Client: How does a nanobody grip a site where oily aromatic rings sit among acidic side chains that prefer water? My target is a glutaredoxin family protein from Tessaracoccus.

Target sequence: MAPAARVRLLTRSGCHLCEDAERIVQRTCQARGATYALVDVDSDEALKAEFSDHVPVLIIDDVVRSYWFVDEAALANWL

Starting nanobody: QVQLVESGGGLVQAGGSLRLSCVVSGSTISTYNMGWYRQAPGKQRELVAAILDDGFTGYVDSVKGRFTISKDNAKKTVYLQMNSLKPEDTADYFCNLSSSSRPDLSVWGQGTQVTVSS

Predicted starting complex, target first:
């Protein structure tokens, strides 16, 4: 089995900010040799209740790092 | 109790400007994420701009270049400078205080109405 991704980006369908955030996450993870996963916030009621107003949510190694916007330099430093 | 009170809304002509204020009581603001959201009638509440706990600012595309978020930690106040206003900016504007390290912490103000006439 492949190991679980270090980086998770919580997203929602139709979310323009989520598209922008994923472009940054994809590019940065590729440059650092890291993997990422997208998680649909609406697929889990606990995630929806906790994070609906803050998507996209960047989680690295099970720690929430940012809401809404991904700072590429900050992401690179956490990887 | 942490409370947020928005002010500065009103009626303005298209192309005009308004400055919204959000005063926070019961807490400092320097270590929290602060956001401005808006909700037009019949629509979902949407993020407009945010200033993160590290000072990073971000904007949704529809307001980039027109709106500026800022804060004054000593006055516990967050601002939204809105320039070149358009009728589609008409909405109730809400301030939010949140923390990524405490994801269950989210506090909202009661809102201030902005109406942009053509």
């Amino acid at each position: 089995m492949a190991p679980a991704a270090r980086v998770r980006l919580l997203t929602r369908s139709g979310c323009h900010l989520c598209e922008d955030a994923e472009r940054i996450v994809q590019r940065t993870c590729q440059a650092r040799g890291a993997t990422y996963a997208l998680v649909d916030v609406d697929s889990d009621e606990a995630l929806k209740a906790e994070f609906s107003d803050h998507v996209p949510v960047l989680i690295i190694d099970d720690v929430v790092r940012s809401y809404w916007f991904v700072d590429e330099a900050a992401l690179a430093n956490w990887l | 109790q942490v409370q947020l009170v928005e002010s500065g809304g009103g009626l303005v002509q298209a192309g005009g400007s308004l400055r919204l204020s959000c005063v926070v009581s019961g807490s400092t603001i320097s270590t929290y994420n602060m956001g401005w959201y808006r909700q037009a009638p019949g629509k979902q509440r949407e993020l407009v701009a945010a200033i993160l706990d590290d000072g990073f600012t971000g904007y949704v595309d529809s307001v980039k270049g027109r709106f500026t978020i800022s804060k004054d930690n000593a006055k516990k106040t967050v601002y939204l400078q809105m320039n070149s206003l358009k009728p589609e900016d008409t909405a109730d504007y809400f301030c939010n205080l949140s923390s990524s390290s405490r994801p269950d912490l989210s506090v909202w103000g009661q809102g201030t109405q902005v109406t942009v006439s053509s």

Consultant: It has to cover the rings without stranding the charges. Everything I say about structure and binding comes from computed predictions, not measurements. Residues are numbered sequentially along each chain, without an antibody scheme.

Client: What does S99D do, in the binder's CDR3 loop?

Consultant: The starting nanobody has no reliable placement on the target, so Ser99 has no known partner. Predicted binding is about the same with aspartate. The placement stays uncertain, and we keep serine.

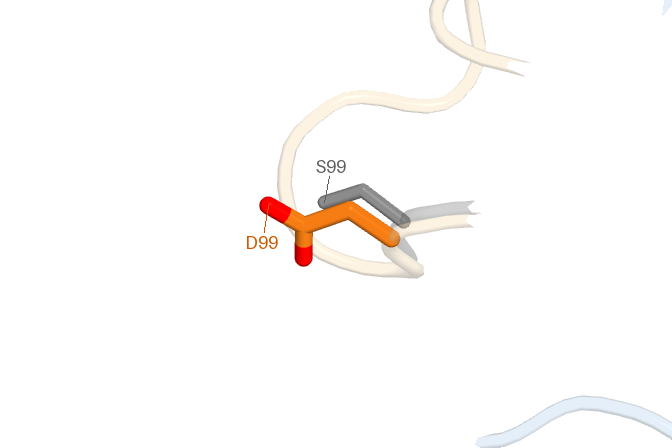
S99D, with no target residue near enough to draw; close-ups show old side chains in gray, new ones in orange and target residues in blue. In every panel, a dashed line is a polar contact in that particular model; the text counts only contacts that most of the models share.

Client: And G58M, in CDR2?

Consultant: Gly58 likewise has no dependable contacts. This candidate is expected to be a weaker binder. It still docks uncertainly, so contacts cannot tell us why.

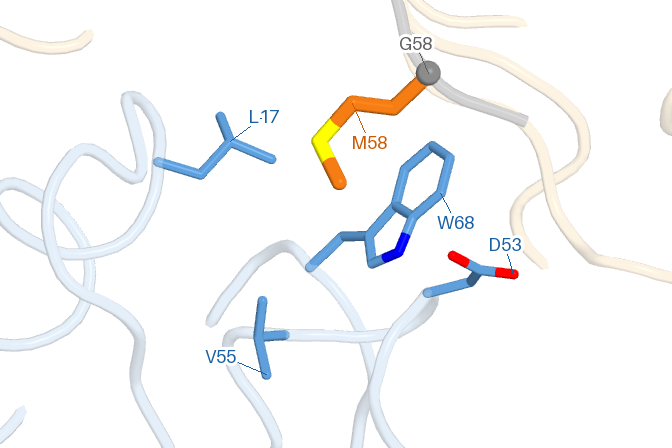
G58M, with the old binder laid onto the new pose, near target Leu17, Asp53, Val55 and Trp68.

Client: What about M34I, in CDR1?

Consultant: Met34 cannot be placed against the target either. With isoleucine, predicted binding is stronger, and this becomes the parent sequence, the best design so far and the base for further substitutions. Ile34 only grazes target Trp68. This position usually faces a nanobody's core, so the branched side chain may help by steadying the loop.

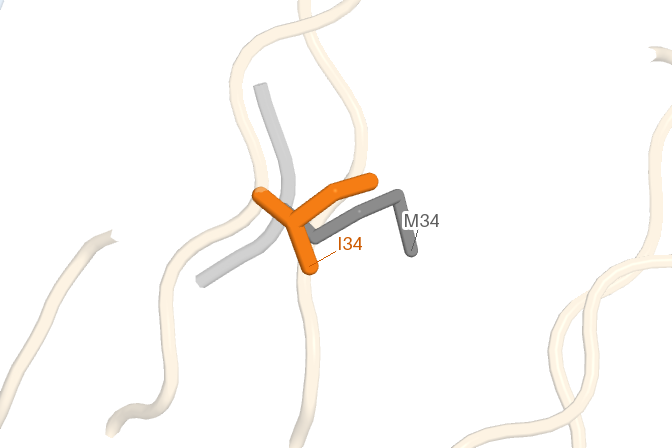
M34I, with no target residue close enough to draw.

Client: How does S98A fare, in CDR3?

Consultant: Ser98 hydrogen-bonds to target His54 and rests against both it and Tyr67. Predicted binding becomes much stronger, so Ala98 joins the parent sequence. Alanine keeps both ring contacts without the hydrogen bond. Elsewhere, binder Asn33 meets Tyr67, while binder Ser106 and Trp108 hydrogen-bond to target Asp53. A methyl probably suits this aromatic niche better than a hydroxyl, which is costly to strip of water.

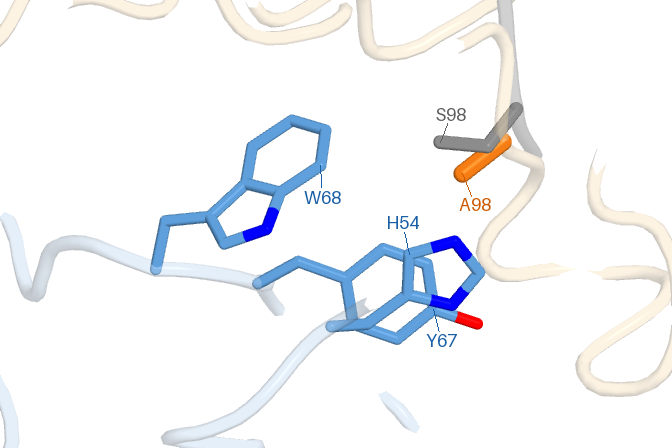
S98A beside target His54, Tyr67 and Trp68.

Client: What happens with F56Y, in CDR2?

Consultant: Phe56 lies against target Phe69 and Asp71. Tyrosine makes for weaker predicted binding. It retains both contacts, but target Asp53 trades its hydrogen bonds with binder Ser106 and Trp108 for a salt bridge with binder Arg45. The added hydroxyl may shift how the nanobody sits. Phenylalanine stays.

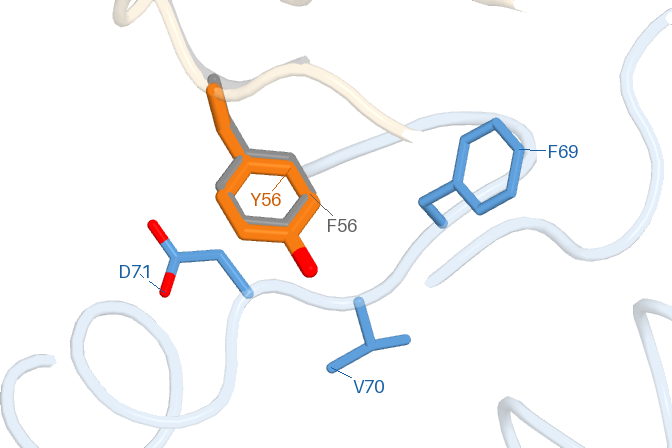
F56Y beside target Phe69, Val70 and Asp71.

Client: And D53R, at the binder's own Asp53?

Consultant: That CDR2 residue has no consistent contact with the target. The candidate is expected to be a far weaker binder, and it no longer docks reliably. Lost contacts at this position cannot explain that, though a long cation could be unwelcome near target Arg65.

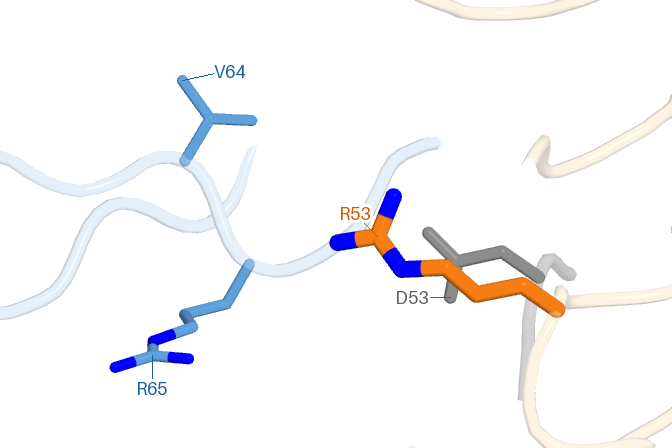
D53R laid onto the earlier design's pose, near target Val64 and Arg65.

Client: How about its neighbor, with L52Q?

Consultant: Leu52 leans on target Trp68. Predicted binding is essentially unchanged. Glutamine hydrogen-bonds to the backbone of target Tyr67, binder Phe56 moves from Phe69 to Val70, and binder Asn33 loses Trp68. The polar gain seems to offset the lost ring contacts, and the parent sequence keeps leucine.

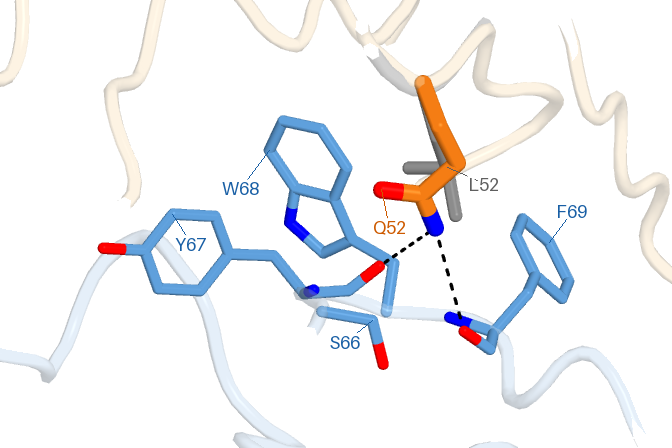
L52Q beside target Ser66, Tyr67, Trp68 and Phe69.

Client: What does S106R do, in CDR3?

Consultant: Ser106 hydrogen-bonds to target Asp53. Arginine leaves predicted binding much weaker. It bonds to the backbone of target Ala49 instead of pairing with the acid. Binder Ala98 gains Trp68, but binder Asn33 and Leu52 lose that ring, and binder Pro103 loses Phe51. The long side chain probably pushes the loop out of position.

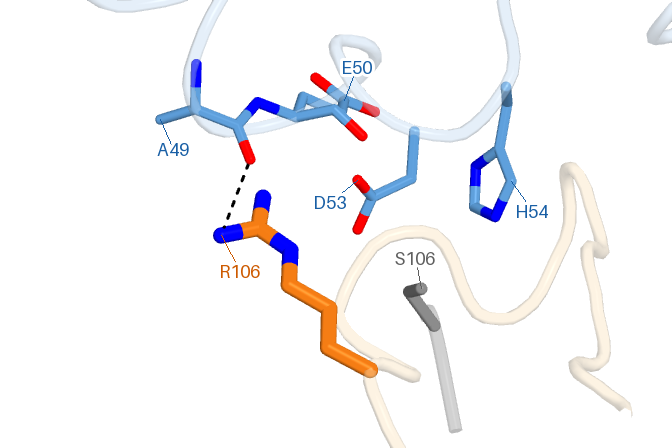
S106R among target Ala49, Glu50, Asp53 and His54.

Client: Back in CDR1, what about I34K?

Consultant: Ile34 brushes target Trp68. We expect a weaker binder with lysine. It makes the same faint contact, but binder Ser106 and Trp108 lose their hydrogen bonds to target Asp53. A charge facing the core could unsettle the binding surface, which fits a structural role for isoleucine.

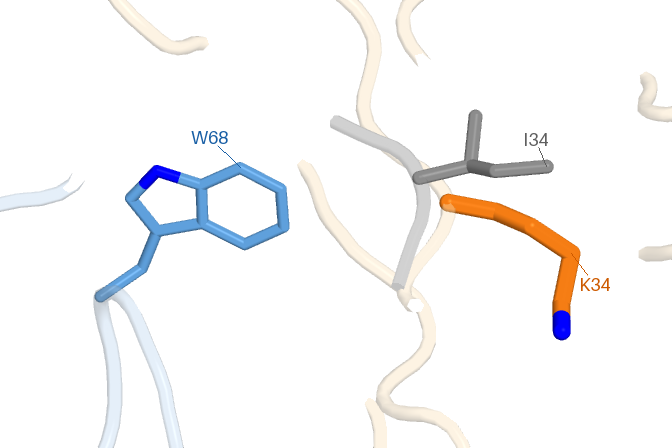
I34K near target Trp68.

Client: And P103M, in CDR3?

Consultant: Pro103 nestles against target Glu50, Phe51 and Val64. Here predicted binding is weaker. Methionine merely skims Glu50, while binder Leu47 and Leu52 lose target Leu17 and Trp68, respectively. Proline's compact ring likely both fits this patch and stiffens the loop, which a flexible chain cannot do.

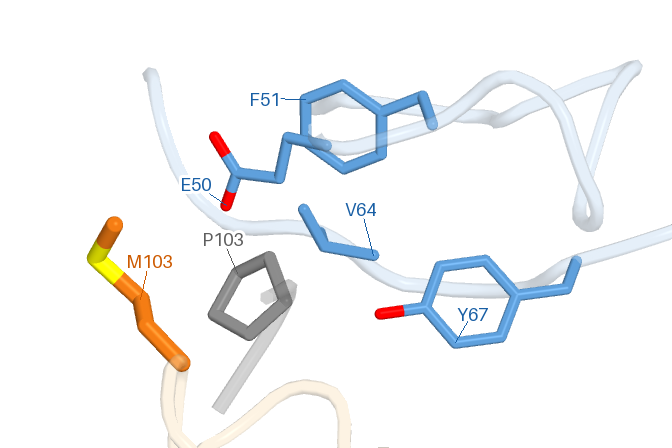
P103M beside target Glu50, Phe51, Val64 and Tyr67.

Client: What does F56L give?

Consultant: It replaces the ring lying against target Phe69 and Asp71. The result is expected to be a much weaker binder. Leucine loses Phe69 and hardly reaches Asp71, and binder Ser106 loses its hydrogen bond. Taken with tyrosine, this suggests the position wants a broad aromatic face without a polar tip.

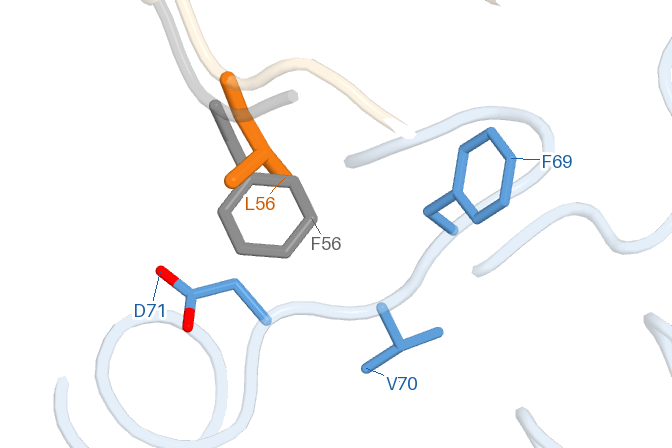
F56L beside target Phe69, Val70 and Asp71.

Client: How does G58S fare?

Consultant: In the parent sequence, Gly58 makes glancing contact with target Phe69. Predicted binding is far weaker with serine, and the docking becomes uncertain. Since methionine also fared worse, any side chain here may crowd Phe69 or disturb a backbone shape that glycine allows.

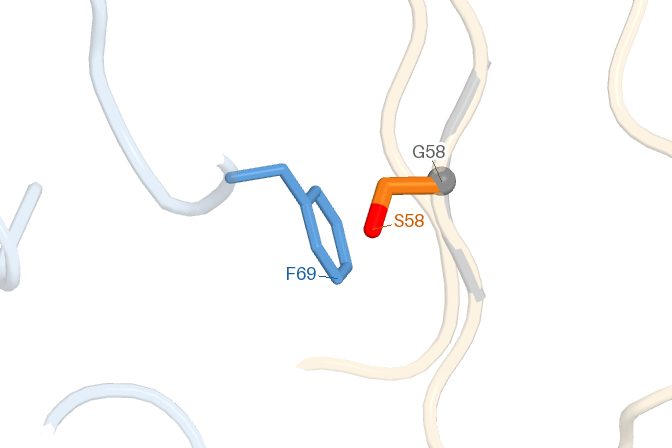
G58S laid onto the earlier design's pose, near target Phe69.

Client: What about A50G, in CDR2?

Consultant: Ala50 sits against target Trp68 and Phe69. Predicted binding stays about level. Glycine touches both rings only lightly, and the hydrogen bonds from binder Ser106 and Trp108 to target Asp53 disappear. Apparently neither the methyl nor those bonds are essential, but with no gain we keep alanine.

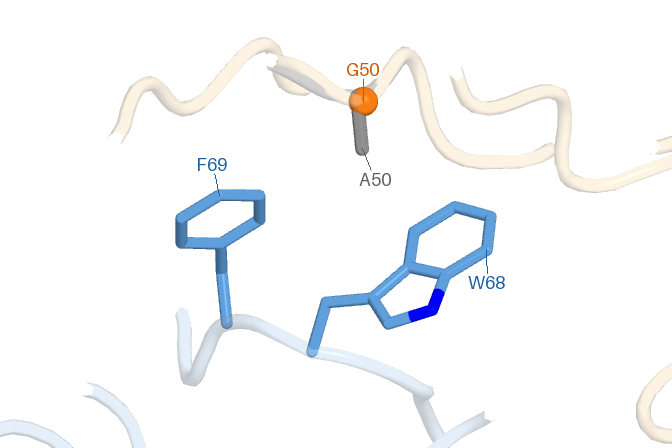
A50G beside target Trp68 and Phe69.

Client: And N96D, at the base of CDR3?

Consultant: Asn96 hydrogen-bonds to target His54. The aspartate candidate is expected to be a weaker binder. That bond survives, but binder Leu52 loses Trp68, Phe56 loses Phe69, and Ser106 loses its bond to target Asp53. A negative charge close to that acid may be the trouble.

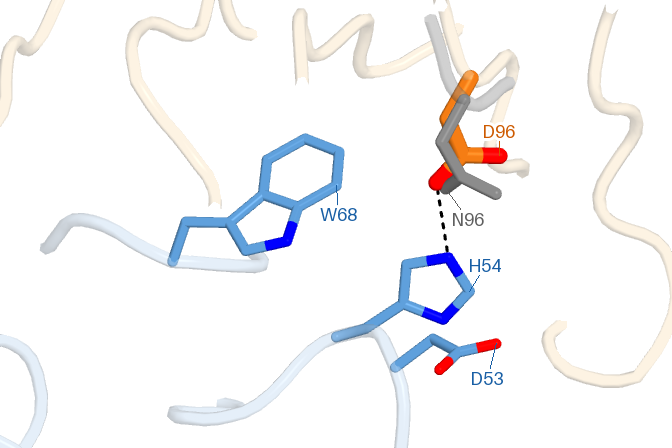
N96D beside target Asp53, His54 and Trp68.

Client: What happens with S100L, also in CDR3?

Consultant: Ser100 touches target Val64. Predicted binding is stronger with leucine, which enters the parent sequence. Leu100 stretches along target Val64, Arg65, Ser66 and Tyr67. Binder Asn33 gains a hydrogen bond to the Tyr67 backbone, and binder Ala98 reaches Trp68. Covering this strand plausibly outweighs the costs: binder Leu52 leaves Trp68, Ser106 loses its hydrogen bond, and binder Asp104 comes near the like charge of target Glu50.

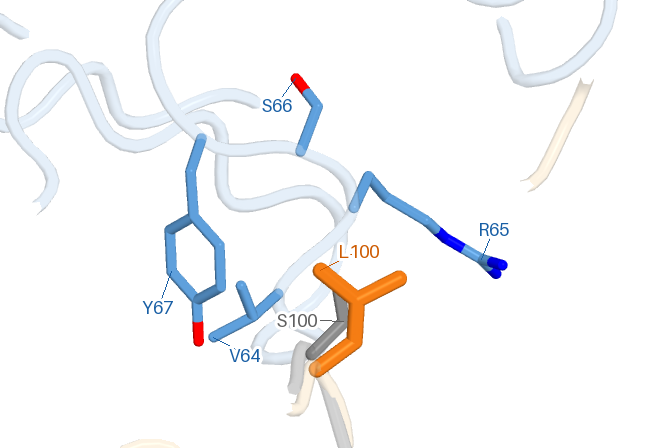
S100L along target Val64, Arg65, Ser66 and Tyr67.

Client: What does G58S do in this parent sequence?

Consultant: Gly58 still just grazes target Phe69. Once more, predicted binding is much weaker, and no dependable placement emerges. Leu100 does not compensate, which supports the idea that this spot needs glycine.

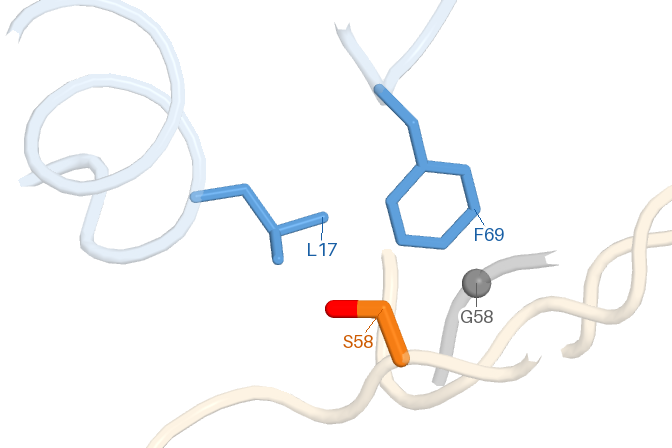
G58S near target Leu17 and Phe69.

Client: And L100D?

Consultant: Leu100 covers the target strand from Val64 to Tyr67. This candidate is expected to be a far weaker binder. Aspartate keeps only Val64 and forms no salt bridge with Arg65. Binder Ser106 regains its hydrogen bond, but Asn33 loses its bond to Tyr67, and Ala98 loses Trp68. Like serine, aspartate seems too short and polar to cover the strand.

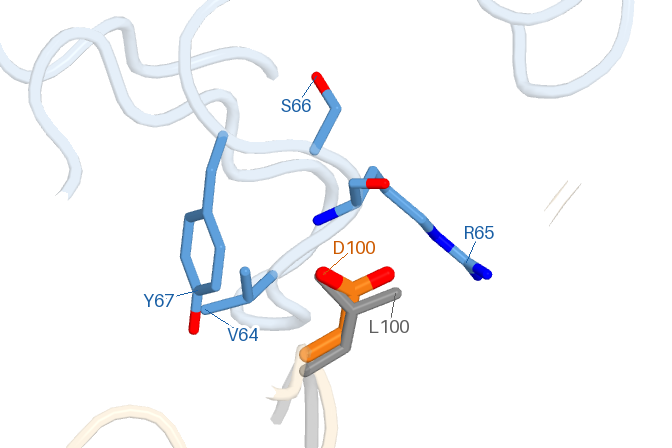
L100D along target Val64, Arg65, Ser66 and Tyr67.

Client: Which design is best overall?

Consultant: The one carrying M34I/S98A/S100L. Its predicted binding is far stronger than the starting nanobody's, and its modelled interface is well defined.

Final sequence: QVQLVESGGGLVQAGGSLRLSCVVSGSTISTYNIGWYRQAPGKQRELVAAILDDGFTGYVDSVKGRFTISKDNAKKTVYLQMNSLKPEDTADYFCNLASLSRPDLSVWGQGTQVTVSS

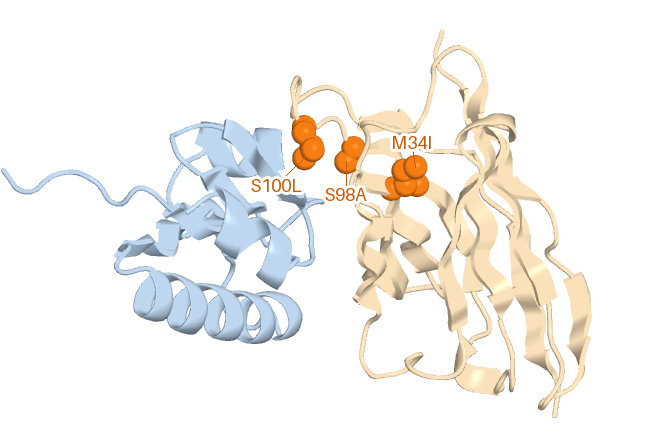
The whole final complex, with the target pale blue, the binder pale orange and the changed side chains as orange spheres.

Client: So what does this target want from a binder?

Consultant: The predictions favor closely fitted nonpolar side chains around target Tyr67, Trp68 and Phe69. On the binder, that means small Ala98 among the rings, larger Leu100 along the strand, aromatic Phe56 against Phe69, and rigid Pro103 against Phe51. Framework Leu47 and CDR2 Ala50 also cover Trp68 and Phe69, Gly58 likely leaves room, and Ile34 probably supports the surface from behind.

Neutral polar groups supply hydrogen bonds: binder Asn96 to His54, Asn33 and the Ser99 backbone to Tyr67, and framework Tyr37 to Trp68 and the target's Asp53 backbone.

The predictions disfavor serine or methionine at binder position 58, tyrosine or leucine at 56, and methionine at 103. They also disfavor lysine at 34, arginine at 53 or 106, and aspartate at 96 or 100. Despite the site's acids, the modelled gains come from nonpolar fit, and none of the new charges tried improves predicted binding.